Student: The target is an MPN domain-containing protein from the Terrabacteria group: MIILPSDVLADMVDHARQAAPIEACGLLAGTGSTVERIYRLTNVERSPEHFSLDPREQFAAVKDARGRRLEILALYHSHPATPARMSAEDLRLAFTPGIRYVIVSLADPNRPVIKGFSVSNGQPVEEPVLIT

The starting design is a 90-residue minibinder: NEEIEELFEEIKEFLRELFPDLDDEEEELYEAILDILEKIREELEKSKNKKKRKKLERKLNMLIFALAIKFYNHPDPSLKDIIKLLKKLI

Structure prediction before any mutation:
């Protein structure tokens, strides 16, 4: 389960819209299941179909979250043209223990779709995303 | 290339921050980590197939994220845990 404040949701969607047609990526930090902070990161591939986190930005974000007594709860990325589903590549790259994956789909730019996932035995498990 | 060199320097710097004081057993594990990283770098530099090279680069990029999470979400990471993560590339 991921508890996502509406202002964080809006920030994440705005990031995805501004980056389109390039995939946006970033981190969500908080306590327990409640997201409290978003870190927009640079997709160093600048690609509509792939993302890679800027190494310096991700270390800085994880260090900043730690200094605030927050944990990284999720890695998010956008699908500018495809549904909010984990691709085969997303699944192969989903080996970081203890986090969730959030996908923002702009397949319909006027109706963003947000889905959360965990990965169990190489398979995506949809997680509830509760907007607050 | 320059992106790969920067990535590996960031990994090494991150590992130095994690483990500033190593005992003798830890030094052996740390050297094993550096050997694995060097083999990965050699594979990336030797690869002429751009598609396979990019797949490996993305996997290494996510491995770096996994390392960051292991260290900062869980304050007592072990060198053996790092070796396990790196072996997923091999």
């Amino acid at each position: 389960m991921i508890i996502l404040p509406s202002d964080v949701l809006a920030d994440m969607v705005d990031h995805a819209r501004q980056a389109a047609p390039i995939e946006a990526c970033g981190l969500l930090a908080g306590t327990g299941s409640t997201v409290e902070r978003i870190y927009r990161l640079t997709n160093v591939e600048r690609s509509p179909e792939h993302f890679s986190l800027d190494p310096r930005e991700q270390f800085a974000a994880v260090k900043d979250a730690r200094g605030r007594r927050l944990e990284i709860l999720a890695l998010y990325h956008s699908h500018p043209a495809t549904p909010a589903r984990m691709s085969a590549e997303d699944l192969r790259l989903a080996f970081t223990p203890g986090i969730r994956y959030v996908i923002v789909s702009l397949a319909d730019p006027n109706r963003p779709v947000i889905k959360g996932f965990s990965v169990s035995n190489g398979q995506p498990v949809e997680e509830p995303v509760l907007i607050t | 290339n320059e992106e790969i060199e920067e990535l590996f320097e960031e990994i090494k710097e991150f590992l130095r921050e994690l483990f500033p004081d190593l005992d003798d057993e830890e030094e052996e594990l740390y050297e094993a980590i550096l050997d694995i990283l060097e083999k990965i770098r050699e594979e990336l530099e030797k690869s002429k197939n751009k598609k396979k090279r990019k797949k490996l680069e993305r996997k290494l990029n996510m491995l770096i994220f996994a390392l960051a999470i292991k260290f900062y979400n869980h304050p007592d990471p072990s060198l053996k845990d790092i070796i396990k993560l790196l072996k997923k590339l091999i």

Where do they meet?

Tutor: Every structure here is computed, and every effect reflects a model's assessment of the interface rather than a measurement. The binder's third helix lays Met62, Phe65, Ala66 and Ile69 across a hydrophobic patch that includes target Leu53, Leu75, Leu93, Phe95 and Ile99. Its first helix covers target Pro55 and Phe59. Around the edges, binder Glu6 and Glu10 pair with target Arg56, binder Glu17 with target Lys63, and binder Arg58 with target Glu45 and Glu89.

Student: Could E10L, R58F, M62F and I69V together give the binder a tighter hold?

Tutor: No, the predicted hold is looser, so the starting design remains the current lead. Binder positions 10 and 58 lose their salt bridges. The rigid Phe62 reaches target Phe51 but leaves Leu53 and Leu75, and the shorter Val69 loses target Ile99. Both charge pairing and packing may suffer, but the blame cannot be divided.

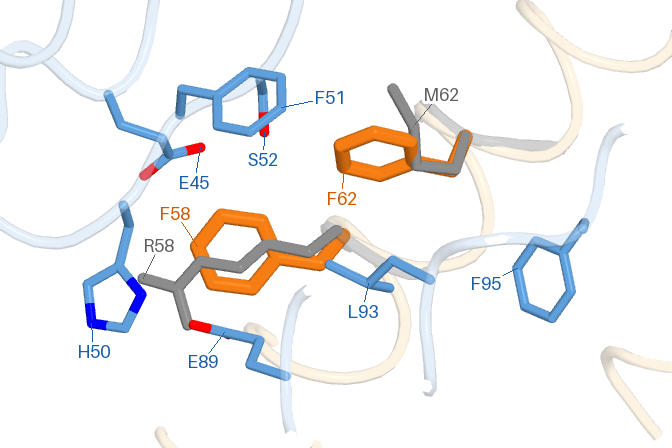
R58F and M62F near target Glu45, Glu89, Leu93 and Phe95, with old side chains gray, new ones orange and target residues blue. Each close-up shows one of several predicted models, with close polar atoms joined by dashes; only those that persist from model to model count as bonds in the text.

Student: Does K59Q reduce affinity?

Tutor: No, predicted affinity seems steady, and the replacement is not kept. Binder Lys59 rests on target Phe95, whereas glutamine rests on Leu93. One hydrophobic neighbor may simply substitute for another.

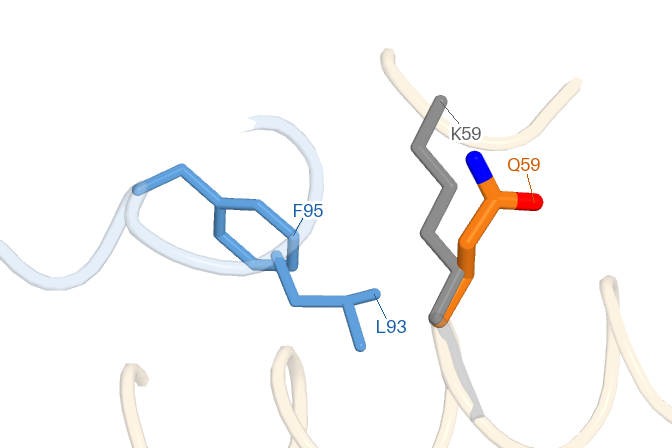
K59Q beside target Leu93 and Phe95.

Student: Characterise the outcome of M62V with K88W.

Tutor: Binding is predicted to be impaired, so both are dropped. Binder Met62 reaches target Leu53, Leu75, Leu93 and Phe95, while the short, branched valine keeps only Leu93. The new Trp88 finds target Phe95, but binder Lys59 and Leu63 lose it. An underfilled patch is a plausible cause, though neither replacement is tested alone.

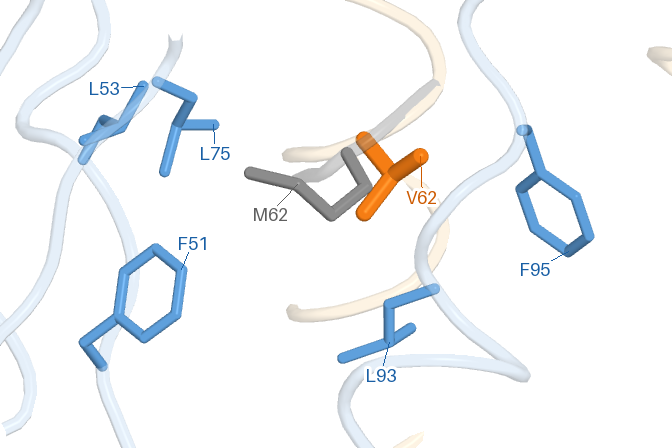
M62V among target Leu53, Leu75, Leu93 and Phe95.

Student: How does the D21N candidate bind compared with the current lead?

Tutor: About as tightly, the model suggests, and the lead stands. Neither side chain at this binder loop position makes steady contact with the target, which fits the indifference to its charge.

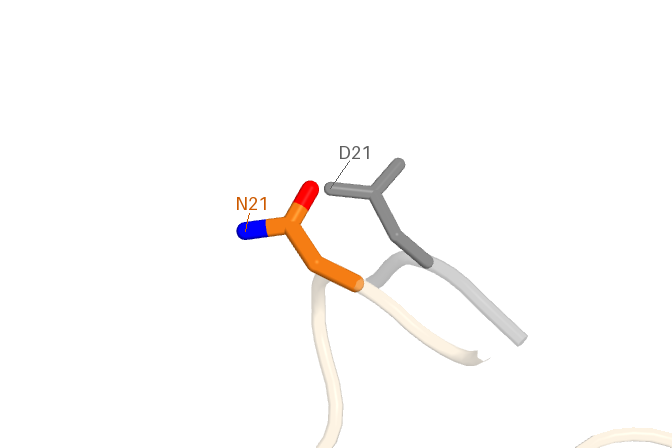
D21N, with no target residue near enough to draw.

Student: How does E6Q change affinity?

Tutor: It probably leaves predicted affinity unchanged, so Glu6 stays. Glutamine gives up the salt bridge to target Arg56 and finds no other partner. That bridge appears dispensable, perhaps because binder Glu10 also pairs with the arginine.

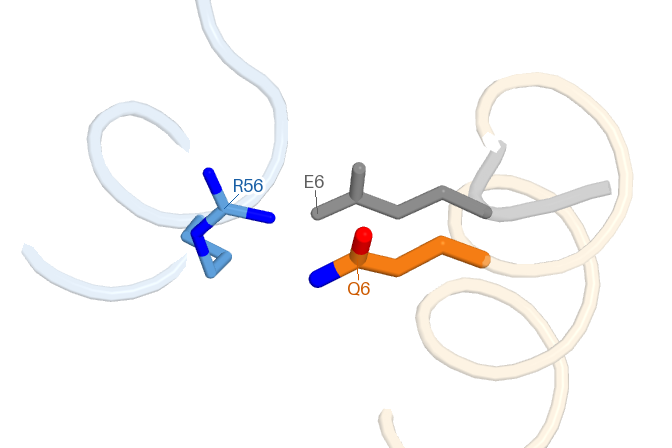
E6Q beside target Arg56.

Student: Does E6Y with L85F leave binding intact?

Tutor: Yes, and predicted binding improves, making this the current lead. In place of the salt bridge, binder Tyr6 packs against target Asp54 and Pro55 and hydrogen-bonds to Asp54. Tyrosine offers both a flat ring for the proline and a polar tip. Binder position 85 has no steady target contact before or after, so Tyr6 is the likelier contributor, although it is not isolated.

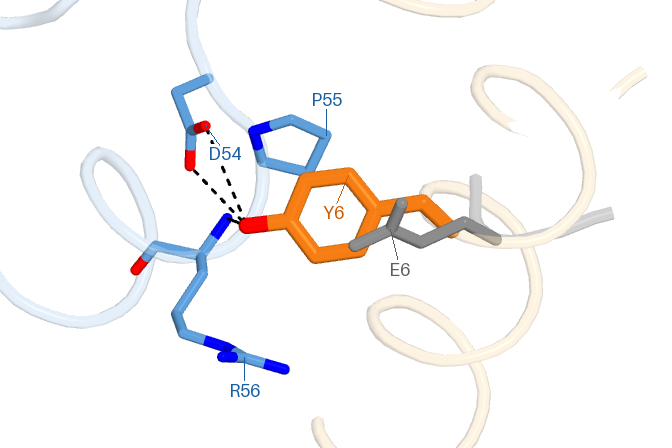
E6Y beside target Asp54, Pro55 and Arg56.

Student: Could K59N with Y72F tighten the hold?

Tutor: No, the modelled hold loosens, and neither is kept. Binder position 59 trades packing on target Phe95 for a hydrogen bond to Arg92. Without the hydroxyl, binder Phe72 keeps its backbone hydrogen bond to target Arg66 but stops packing against that residue. Since K59Q leaves Phe95 harmlessly, I suspect position 72, but asparagine could have its own cost.

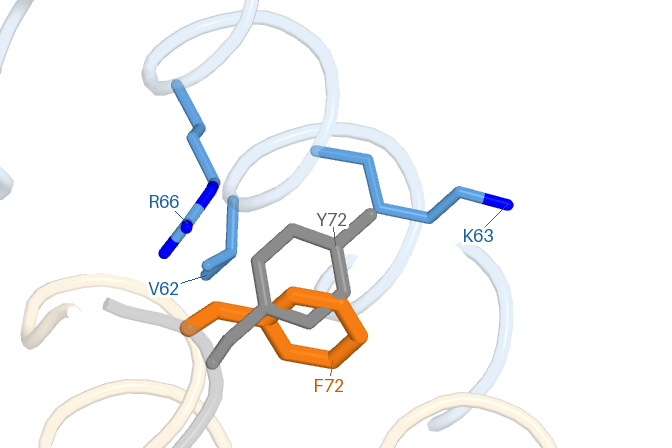
Y72F near target Val62, Lys63 and Arg66.

Student: Does R58Y with L63I reduce affinity?

Tutor: Yes, computed affinity decreases, so the lead is unchanged. Binder Tyr58 preserves the packing and hydrogen-bonds to target Glu45, but cannot reproduce arginine's salt bridges to Glu45 and Glu89. Binder Ile63 sits more fully against target Phe95 than leucine does. Both candidates with a ring at position 58 fare worse, suggesting that this acidic corner prefers a positive charge, though both carry other replacements.

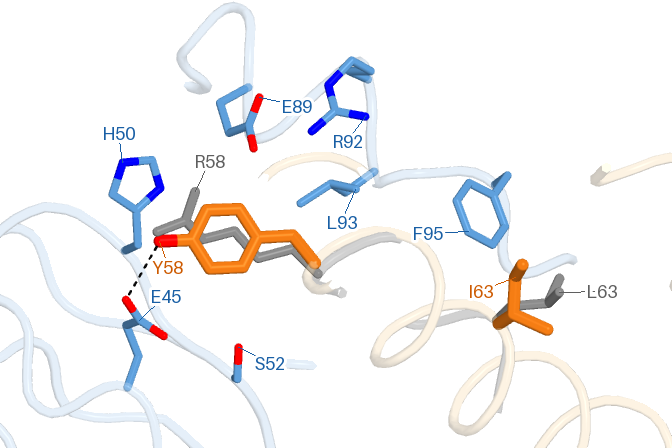
R58Y and L63I near target Glu45, His50, Glu89 and Phe95.

Student: Characterise the outcome of E3F, K54M, I64T and A68M together.

Tutor: Predicted binding improves, and all four enter the current lead. Binder Glu3 only grazes target Val44, whereas Phe3 covers Val44, Ser52 and Pro55. Binder Met54 settles against target Glu45, which lysine hardly reaches. The smaller Thr64 withdraws from target Phe59, while binder Met68 keeps alanine's contacts with Phe59 and Val62 and adds Gln58. Broader packing may explain the gain, but no single replacement can claim it.

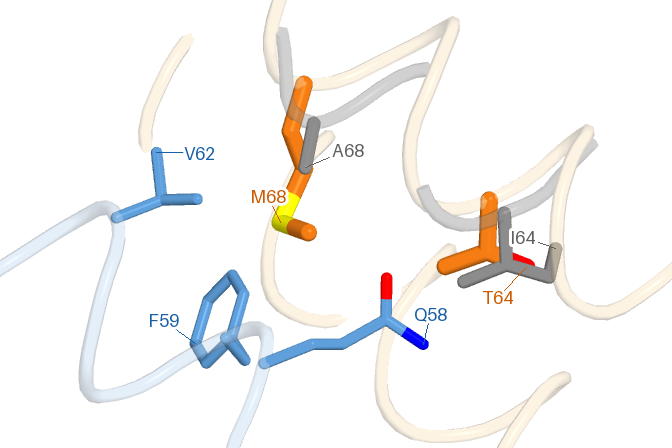
A68M and I64T beside target Gln58, Phe59 and Val62.

Student: How does the E17L candidate compare with that lead?

Tutor: It is expected to bind about equally, so Glu17 stays. Leucine loses the salt bridge to target Lys63 and leans on Phe59 instead. The hydrophobic contact may compensate, or the bridge may be worth little.

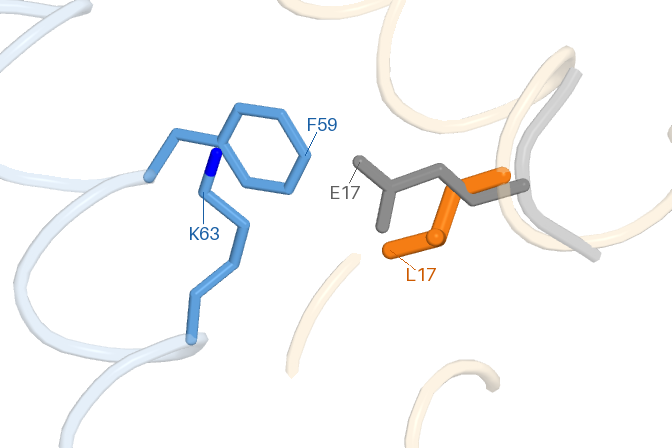
E17L near target Phe59 and Lys63.

Student: How do Y6R, L7R, N61V and L63A together change affinity?

Tutor: They lower predicted affinity sharply, and all are discarded. Binder Arg6 replaces tyrosine's packing with a positive charge near target Arg56. Binder Val61 cannot make asparagine's side-chain hydrogen bond to the backbone of target Leu53, although binder Arg7 now bonds there while still touching Pro55. Binder Ala63 contacts target Phe95. Repulsion and the loss of Asn61 are plausible causes that this candidate cannot separate.

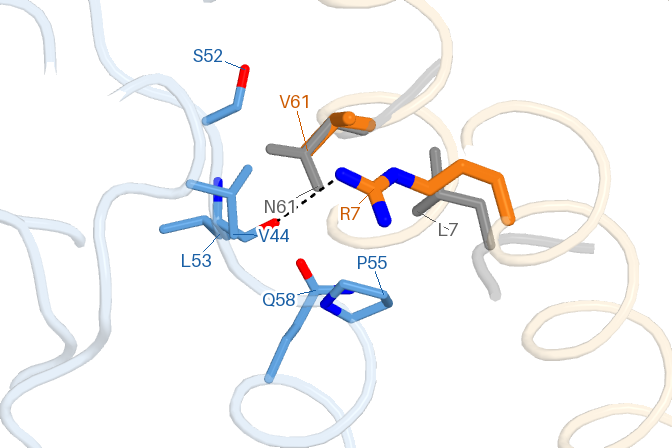
N61V and L7R near target Ser52, Leu53 and Pro55.

Student: Does E10F leave binding intact?

Tutor: Yes, predicted binding is essentially untouched, and the lead stands. The ring meets target Pro55, Arg56 and Phe59, just as glutamate does in the lead. Binder Glu13 gains a salt bridge to Arg56 but leaves Phe59, and binder Phe3 leaves Pro55, so gains and losses may cancel.

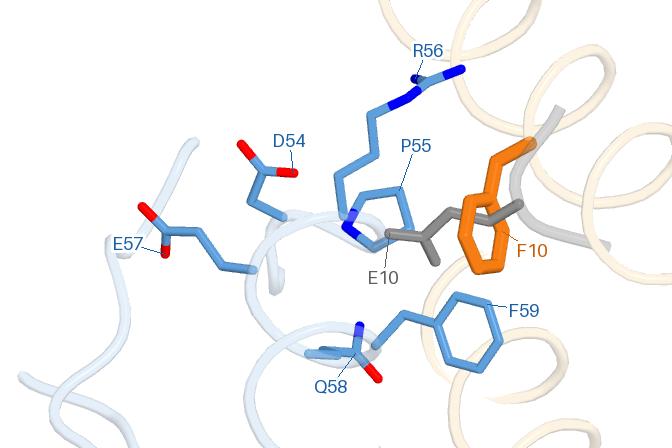
E10F beside target Pro55, Arg56 and Phe59.

Student: Could E17K give a tighter hold?

Tutor: No, the predicted hold is far looser, so it is rejected. The salt bridge to target Lys63 becomes a meeting of two positive charges, and a few packing contacts elsewhere disappear. Because leucine is tolerated here, repulsion explains the drop better than the missing bridge does.

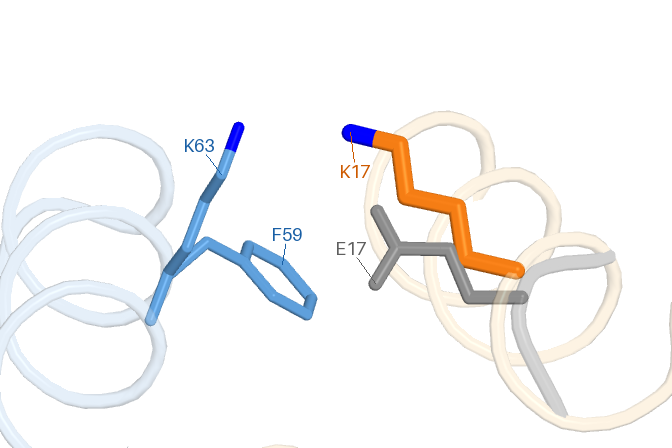
E17K near target Phe59 and Lys63.

Student: Does Y6W with M68V reduce affinity?

Tutor: Yes, modelled affinity falls steeply, and neither is kept. Binder Trp6 touches target Pro55 and Arg56 as tyrosine does, but nearby Phe3 loses target Val44 and Ser52. Binder Val68 keeps target Phe59 and Val62 but falls short of Gln58. The bulkier ring may disturb the first helix's fit, or methionine's reach may matter.

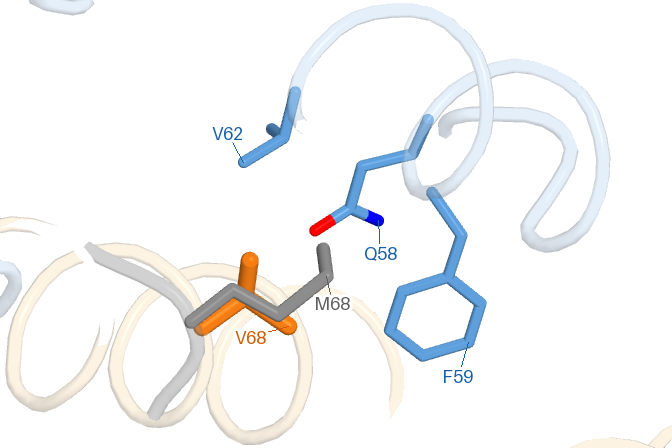
M68V beside target Gln58, Phe59 and Val62.

Student: Characterise the outcome of E10V.

Tutor: Improved binding is predicted, and it becomes the current lead. Valine keeps glutamate's contacts with target Pro55, Arg56 and Phe59. Binder Tyr6 regains its hydrogen bond to target Asp54, and binder Glu13 pairs with Arg56. Those gains also appear with E10F, so they alone don't explain the difference. A compact hydrophobic side chain may simply fit better.

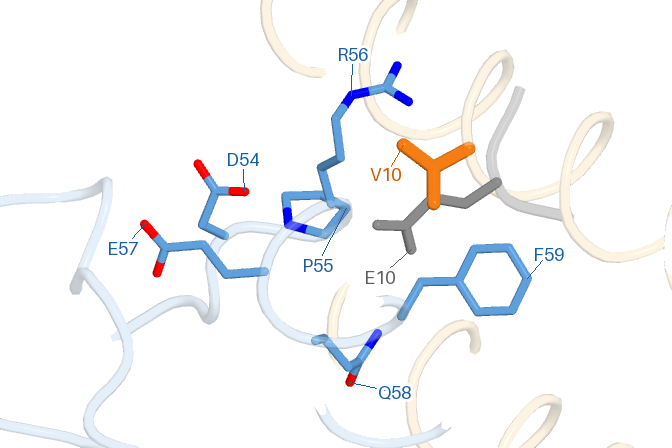
E10V beside target Pro55, Arg56 and Phe59.

Student: How does the candidate with R16G and P75G compare with the current lead?

Tutor: It is predicted to bind more weakly and is set aside. Neither original residue has steady target contact. Gly75 grazes target Arg66, while binder Asn73 loses it. The contacts explain little, but glycines could loosen the binder's first helix and the loop at position 75.

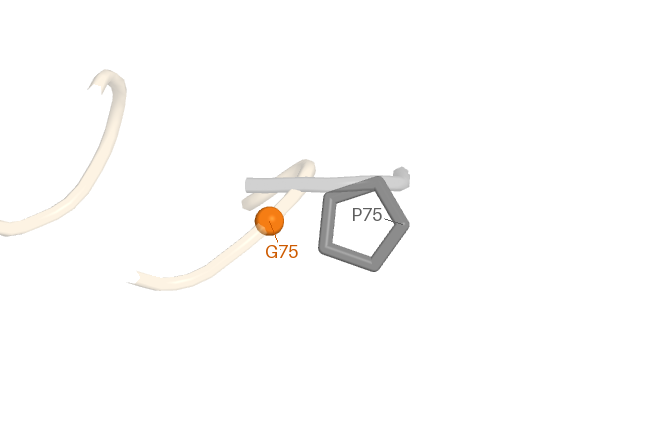
P75G, with no target residue near enough to draw.

Student: Which design is best overall?

Tutor: The one carrying E3F, E6Y, E10V, K54M, I64T, A68M and L85F. Its modelled interface is confident, and it is predicted to bind far better than the start.

Its sequence is: NEFIEYLFEVIKEFLRELFPDLDDEEEELYEAILDILEKIREELEKSKNKKKRMKLERKLNMLTFALMIKFYNHPDPSLKDIIKFLKKLI

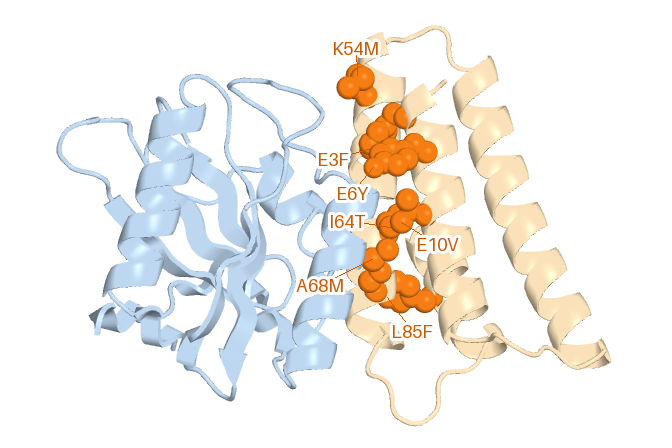
The final complex, with the target pale blue, the binder pale orange and side chains that differ from the start as orange spheres.

Student: What does this target want from a binder?

Tutor: The predictions favor a hydrophobic center, with flexible Met62, aromatic Phe65, Ala66 and Ile69 covering the target patch around Leu53, Leu75 and Phe95. Phe65 and Ala66 are never varied, so their roles rest on contacts alone. On the binder's first helix, they favor rings at positions 3 and 6 around target Pro55, and a compact valine at 10. Binder Met68 reaches along target Gln58 and Phe59.

At the edges, they favor keeping binder Arg58 between target Glu45 and Glu89, Asn61 at the backbone of target Leu53, and Tyr72 against target Arg66. Binder position 17 accepts glutamate or leucine.

The clearest thing to avoid is a positive charge at binder position 17, facing target Lys63. Less certainly, because the replacements come in groups, the predictions discourage arginine or tryptophan at binder position 6, rings at 58, valine or phenylalanine at 62, valine at 68, and glycines at 16 and 75.